Replacements in a minibinder against a Rickettsieae nuclease family protein

The target is a PD-(D/E)XK nuclease family protein from Rickettsieae, or possibly one domain of it.

Target sequence: MTLISQELKTEVTIGTNLNDDAKIGRIDLLAIDAKTITIIDYKSDANPPKNRQLVKESYIDQLNFYRHIVAKLYPDNEIICKILWLEGSSFMTIRHC

Starting binder sequence: MEEFEIEVQVGDYTYRVIAERREEAVLVTGIDPNLGNSLFLLEPDMTPEEIKKVLEEQFKRAEEALKEEAQ

The predicted pose of the binder on its target:
């Protein structure tokens, strides 16, 4: 049996100035394991979409921005993005398009 | 590989960050347990002073954006 420790970071300020594209954001929850990093973003929408195809494109763009930065900071980890829909307390995994 | 610490002053708060210089970027991680965590990906040839100035501007913008959302 292998014990895998996990580090949780909340409200992580994230940003970049590469390629004259100054951007800043905040990741709600970042879970770091030895091989996997999970980016979790909370959304308070009153009527959460039932599937990934109905998710607002702006939400997808936000997660892709986070994924891009985190992947460069942690090049050896698999990056997983999830939305936690607060209404109904359900997770949705967002795969990179 | 070069790693160094920078203190960033924003208003009354001092943020401490660790910078690691790599070929393609400077990787910045915040380690202040009272002020939260930060991750930045900055241009690879920035000096410590330039990094400090950019971070001060970015944290200030983030605080201003949060205030405007509250209105």

All structures and binding outcomes here are predicted by computation; none is measured in a laboratory.

1. Q: What happens if we change the binder's F to G at position 40, in strand 4, and Q to Y at position 58, in the helix? A: The mutant comes out behind in the prediction, so the starting sequence remains our working design. Binder F40 rests against target T13 and G15, while Q58 only grazes target A22 and I24. The mutant cannot be placed reliably on the target. Glycine removes the ring and may loosen the strand, though the tyrosine could also be responsible.

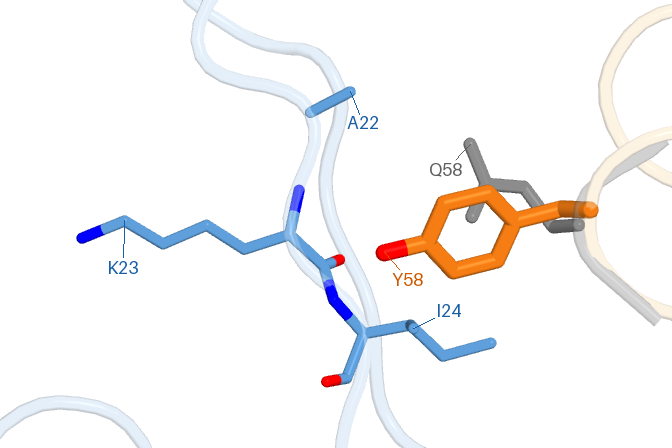
Q to Y at position 58, overlaid on the earlier pose, with the old side chain gray, the new one orange, and target A22, K23 and I24 blue. The close-ups each come from a single predicted structure, whose polar contacts are dashed; only those that persist from model to model count as bonds in the text.

2. Q: What about L to Y at position 39, L to V at position 42 and E to M at position 43, in and just after strand 4? A: The prediction puts this mutant behind. In the working design, the backbone of L39 hydrogen-bonds to target T13 and G15, its side chain meets target V12 and L73, and binder L42 and E43 both engage target N17. No dependable binding arrangement emerges afterward. Tyrosine may be too large or polar for the leucine's place, but it is not tested alone.

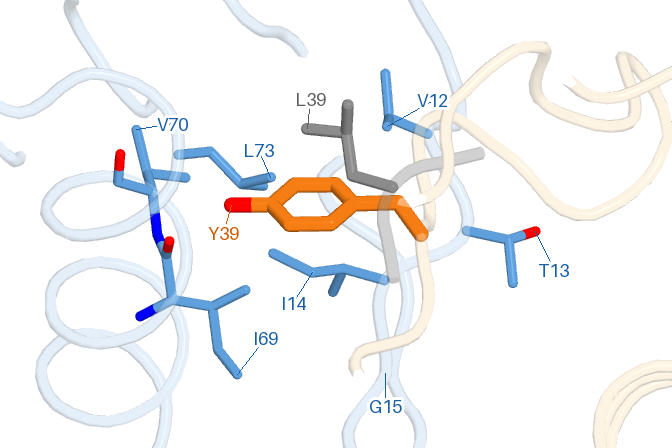
L to Y at position 39, overlaid on the earlier pose near target V12, I14, I69 and L73.

3. Q: Suppose we make R to S at loop position 22, L to R at position 42 and E to L at position 43? A: This set comes out behind in the prediction. Binder R22 only skims target K72, L73 and P75, whereas L42 and E43 together cover target N17 through N19. The mutant's placement is uncertain. Leucine cannot make glutamate's side-chain hydrogen bonds, but the cause may lie elsewhere.

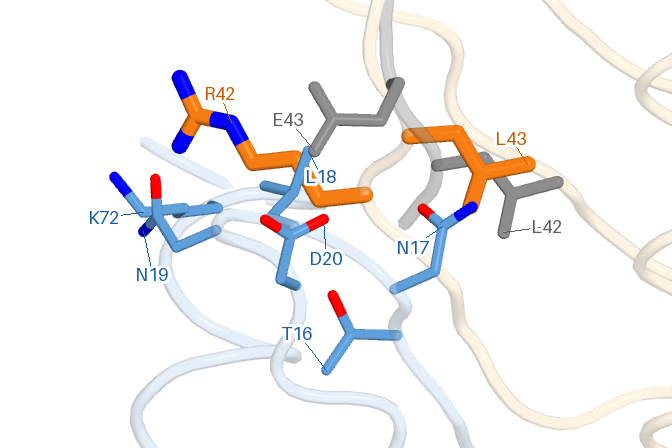
E to L at position 43 and L to R at position 42, overlaid on the earlier pose beside target N17, L18 and N19.

4. Q: How do L to F at position 41, in strand 4, and L to I at helix position 66 fare? A: They fall behind in the prediction. Binder L41 hydrogen-bonds through its backbone to target G15, T16 and N17 and nestles among target L18, I69 and K72; binder L66 lies against target R26. The mutant finds no convincing fit. Both replacements stay hydrophobic, so shape is a plausible culprit, perhaps the larger ring.

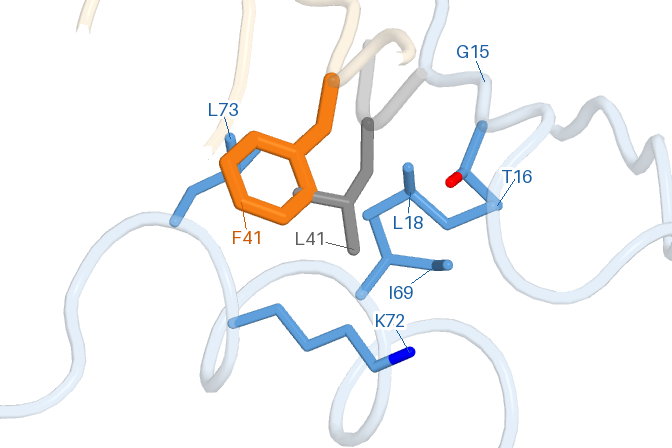
L to F at position 41, among target L18, I69, K72 and L73.

5. Q: What follows from two loop replacements, E to Q at position 24 and E to K at position 43? A: The predicted result is about level, and neither is kept. Binder residue 24 still brushes target L18. Binder K43 loses the hydrogen bond to target N19 but keeps the backbone bond to N17 and leans on N17 and L18, while binder N37 gains a bond to target K9. A negative charge at 43 appears dispensable.

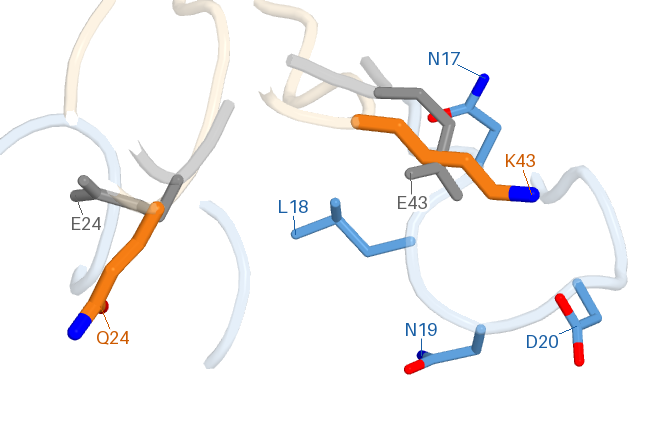
E to K at position 43 and E to Q at position 24, with target N17 through D20.

6. Q: And S to F at position 38, in strand 4, with A to Q at helix position 62? A: The mutant roughly ties in the prediction, leaving the working design unchanged. The larger side chains turn faint contacts into packing, F38 against target T13 and Q62 against target I24. Binder L39 also reaches target I14, while E43 loses its bond to target N19. Extra contact need not improve predicted binding.

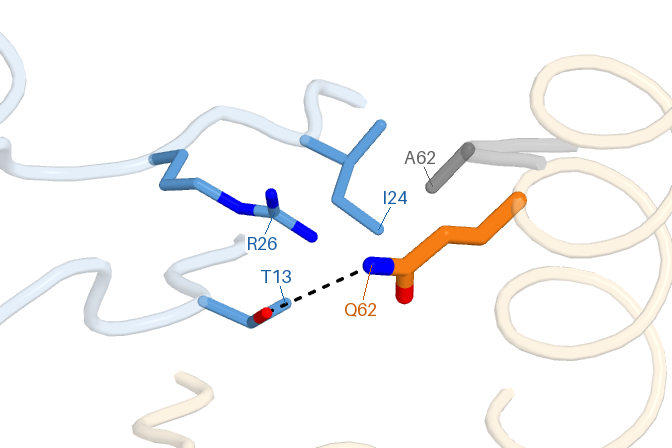
A to Q at position 62, near target T13, I24 and R26.

7. Q: Where do E to D at position 24, S to A at position 38 and Q to M at position 58 take us? A: Far ahead in the prediction, and all three enter the working design. Binder D24 forms a salt bridge with target K72, while A38 stays marginal beside target T13. Unlike the glutamine, M58 settles against target T16, N17 and I24, and binder F40 and A62 now meet I24 too. Flexible, nonpolar methionine plausibly moulds itself to this surface, though its share of the gain is unknown.

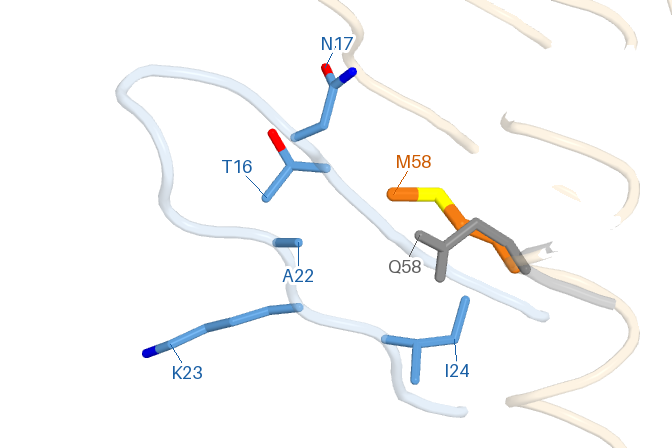
Q to M at position 58, with target T16, N17, A22 and I24.

8. Q: What comes of L to R at position 27, in strand 3, L to S at position 42 and M to L at position 58? A: The mutant lands far behind in the prediction, with no trustworthy bound structure. Each replaced residue was packing against the target: L27 on L73, L42 on N17, and M58 on T16, N17 and I24. Charge beside a hydrophobic residue, a shortened side chain and an added branch could each do harm.

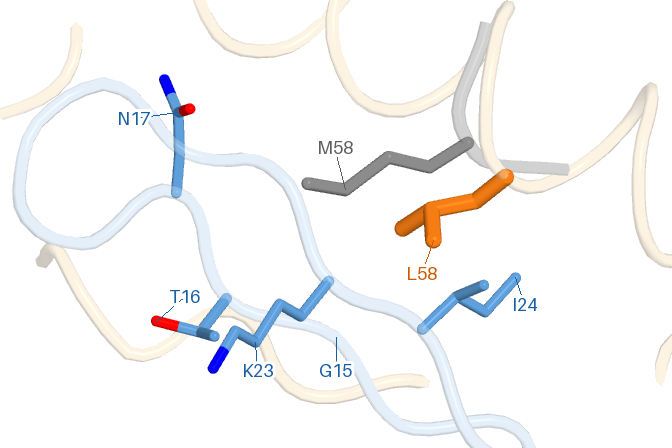
M to L at position 58, with target T16, N17 and I24.

9. Q: What if strand 3 takes L to A at position 27 and T to E at position 29? A: The pair comes out ahead in the prediction and is carried forward. Binder A27 largely withdraws from target L73, and E29 forms a salt bridge with target K9. Binder L41 now meets that L73, and binder R22 bonds to its backbone. Meanwhile binder D24 loses its salt bridge, and F40 leaves target T13 and I24. Either the new charge pair or the extra room around L73 might outweigh those losses.

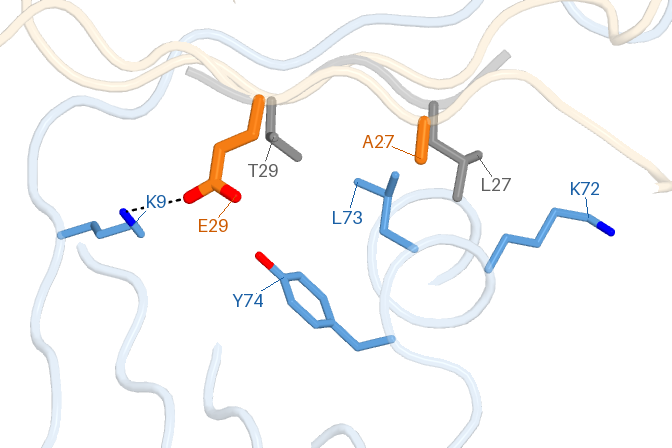
L to A at position 27 and T to E at position 29, with target K9, K72, L73 and Y74.

10. Q: How does the binder respond to G to S at position 30, N to P at position 37 and L to A at position 66? A: It moves ahead in the prediction, giving a new working design. In the loop before strand 4, P37 keeps asparagine's packing on target K9 and V12 and its backbone bond to T13, but drops the bond to T10. Binder S30 and A66 make no lasting contact, and E29 loses its salt bridge. These contacts do not explain the gain; proline may help by stiffening the loop.

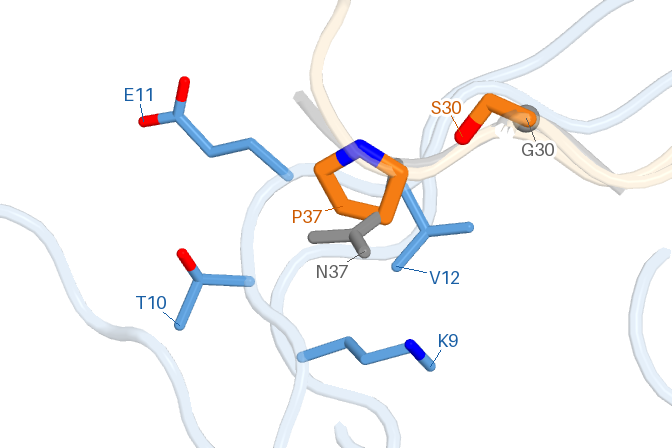
N to P at position 37 and G to S at position 30, with target K9 through V12.

11. Q: What do we get from A to H at loop position 25, plus R to E at position 61 and A to L at position 65 in the helix? A: The prediction is essentially even, so none is adopted. Binder H25 skims target K72 and L73, E61 lies closer against target I24, and L65 newly reaches target G25. Together, these added contacts seem to contribute little.

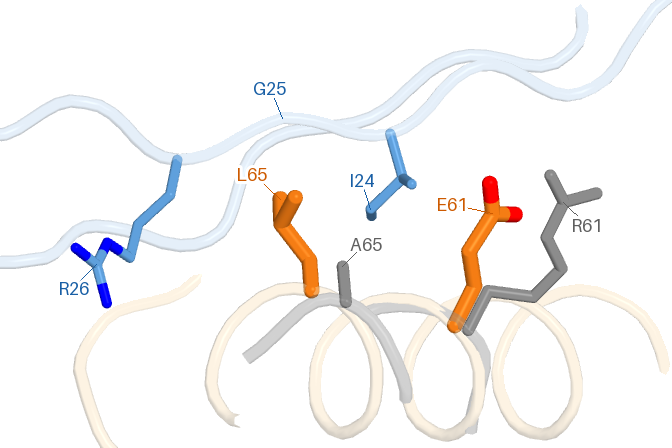
R to E at position 61 and A to L at position 65, with target I24, G25 and R26.

12. Q: How about P to M at position 37 and M to I at position 58? A: This mutant drops far behind in the prediction. Binder M37 keeps proline's contacts and adds target L30 and I32, and binder D24, E29 and L39 gain interactions too. However, I58 meets only target I24, giving up T16, N17 and A22. Branched isoleucine may lack methionine's reach, or the loop may miss proline's rigidity.

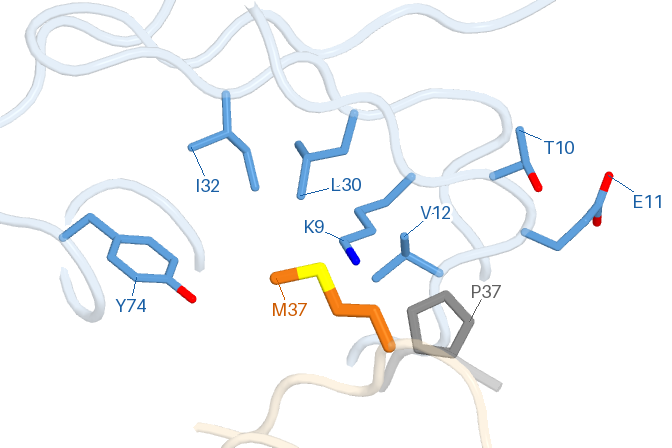
P to M at position 37, among target K9, V12, L30 and I32.

13. Q: What is the effect of I to L at position 6, in strand 1, with E to K at position 56 and A to L at position 65? A: Neither ahead nor behind in the prediction, so the working design stands. Binder positions 6 and 56 stay off the interface, and M58 shifts from target A22 to G15. Binder L65 again touches target G25, and again no net benefit appears.

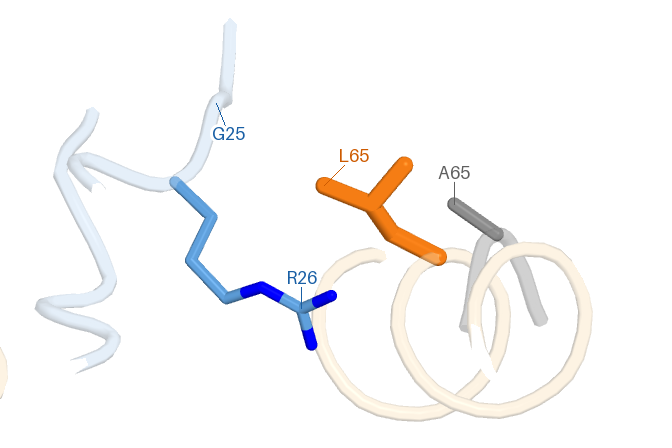
A to L at position 65, beside target G25 and R26.

14. Q: Suppose we try L to M at position 42, V to A at helix position 54 and R to S at position 61? A: In the prediction, the mutant comes out behind. Binder M42 still rests on target N17 and A54 still grazes it, while S61 loses a faint contact with target I24. Elsewhere, binder M58 trades target N17 for G15, and E69 loses a salt bridge it has been making with target R26. These indirect losses may matter more than binder F40 regaining target I24.

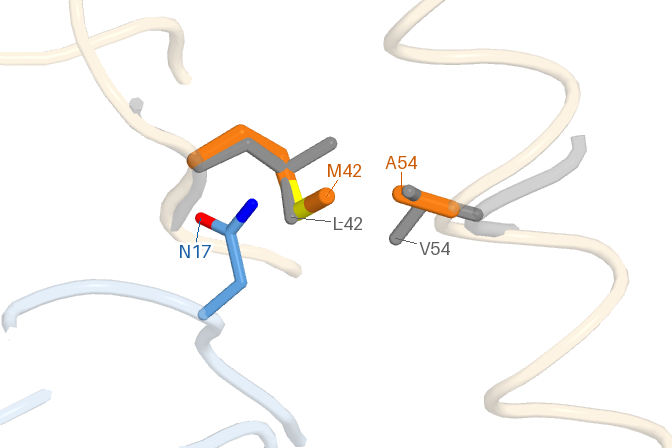
L to M at position 42 and V to A at position 54, around target N17.

15. Q: What happens with F to L at position 40 and E to S at helix position 69? A: The pair trails the working design in the prediction. Binder L40 keeps target G15 but no longer covers T13, and S69 cannot form the salt bridge to target R26. Binder L39 also loses target L73, and M58 exchanges target N17 and A22 for G15. The missing ring, the missing charge or both could account for this.

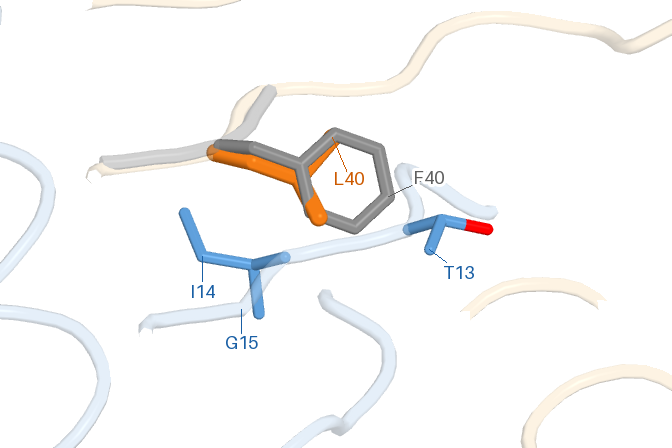
F to L at position 40, with target T13, I14 and G15.

16. Q: And P to E at position 37, A to P at position 38 and A to E at helix position 70? A: The prediction places them far behind. Binder E37 gains a salt bridge with target K9 but loses the packing on V12 and the backbone bond to T13. Binder P38 hardly meets the target, and E70 stays clear. Proline lacks a backbone NH and often distorts strands, so moving it into strand 4 may upset the pairing.

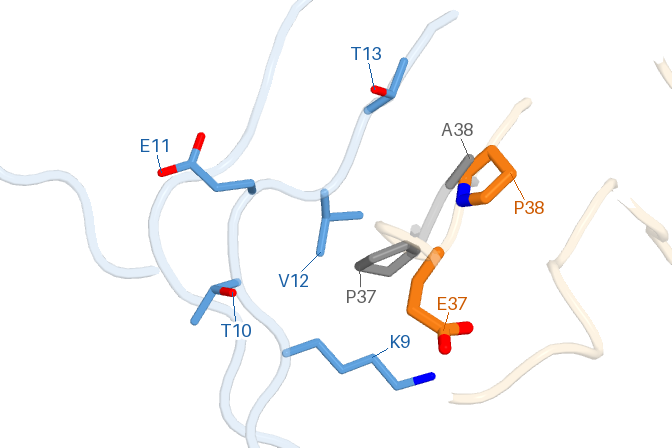
P to E at position 37 and A to P at position 38, with target K9 through T13.

17. Q: How do A to L at position 27 and V to L at position 54 compare? A: They come out far behind in the prediction. Binder L27 presses on target L73, L54 presses on target N17, and binder D24 regains its salt bridge. Yet target L73 loses its bond from binder R22 and its contact with binder L41, and M58 leaves target T16. The added bulk may displace more useful neighbours, which fits the earlier gain with A27, although neither mutant isolates that position.

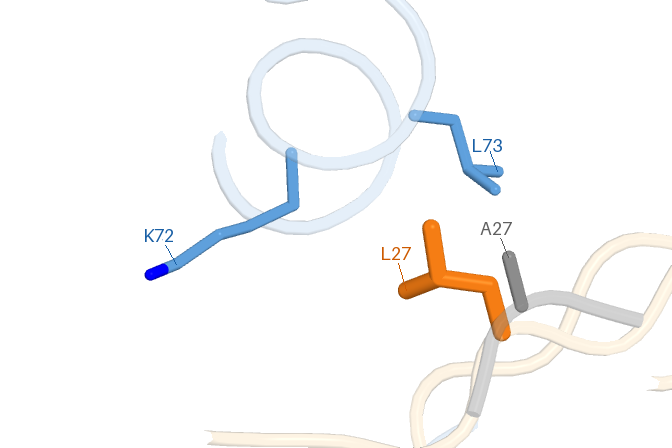
A to L at position 27, beside target K72 and L73.

18. Q: What results from R to L at position 22 and A to N at position 38? A: The mutant is predicted to fall far behind. Binder R22 hydrogen-bonds to the backbone of target K72 and L73 and lies against L73; leucine, with no side-chain donors, keeps none of this. Binder N38 gains packing on target T13, as do F40 and R61 on target I24. Since position 38 earlier accepted phenylalanine, losing the arginine seems the likelier cause.

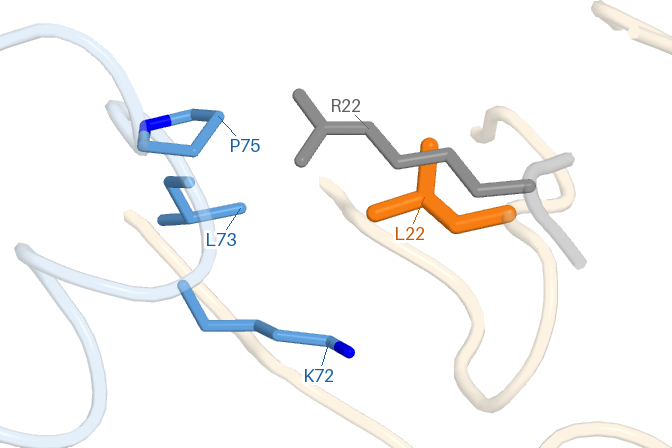
R to L at position 22, near target K72, L73 and P75.

The best design overall is mutant 10, far ahead of the start in the prediction and with a confidently modelled interface. It carries D24, A27, E29, S30, P37, A38, M58 and A66.

Final binder sequence: MEEFEIEVQVGDYTYRVIAERREDAVAVESIDPNLGPALFLLEPDMTPEEIKKVLEEMFKRAEEAAKEEAQ

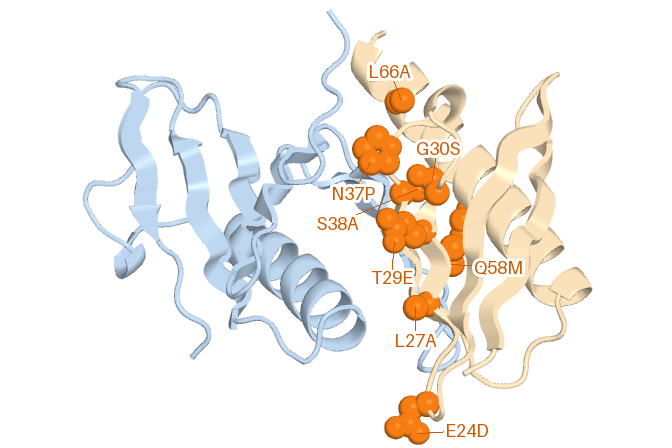
The final complex, with the target pale blue, the binder pale orange and the side chains that differ from the start as orange spheres.

What, then, does this target want from a binder? The predictions favor a strand and its flanking residues, binder positions 37 to 43, whose backbone pairs with target T13 through N17. Its side chains are mostly hydrophobic: P37 against target K9 and V12, L39 against V12 and L73, a ring at 40 over T13 and G15, L41 among L18, I69, K72 and L73, and L42 on N17. Position 43 tolerates either charge.

Around that strand, the predictions favor flexible methionine at 58 over target T16 and N17, arginine at 22 to reach the backbone of target K72 and L73, a small residue at 27, and glutamate at 69 opposite target R26. They disfavor designs with large rings at 39 or 41, a smaller residue at 40, proline at 38, branched side chains at 58, or added bulk at 27 and 54. Because the replacements always come in groups, each preference is an inference. Across the mutants, new packing or a new salt bridge is no assurance of better predicted binding, especially when these contacts are disturbed.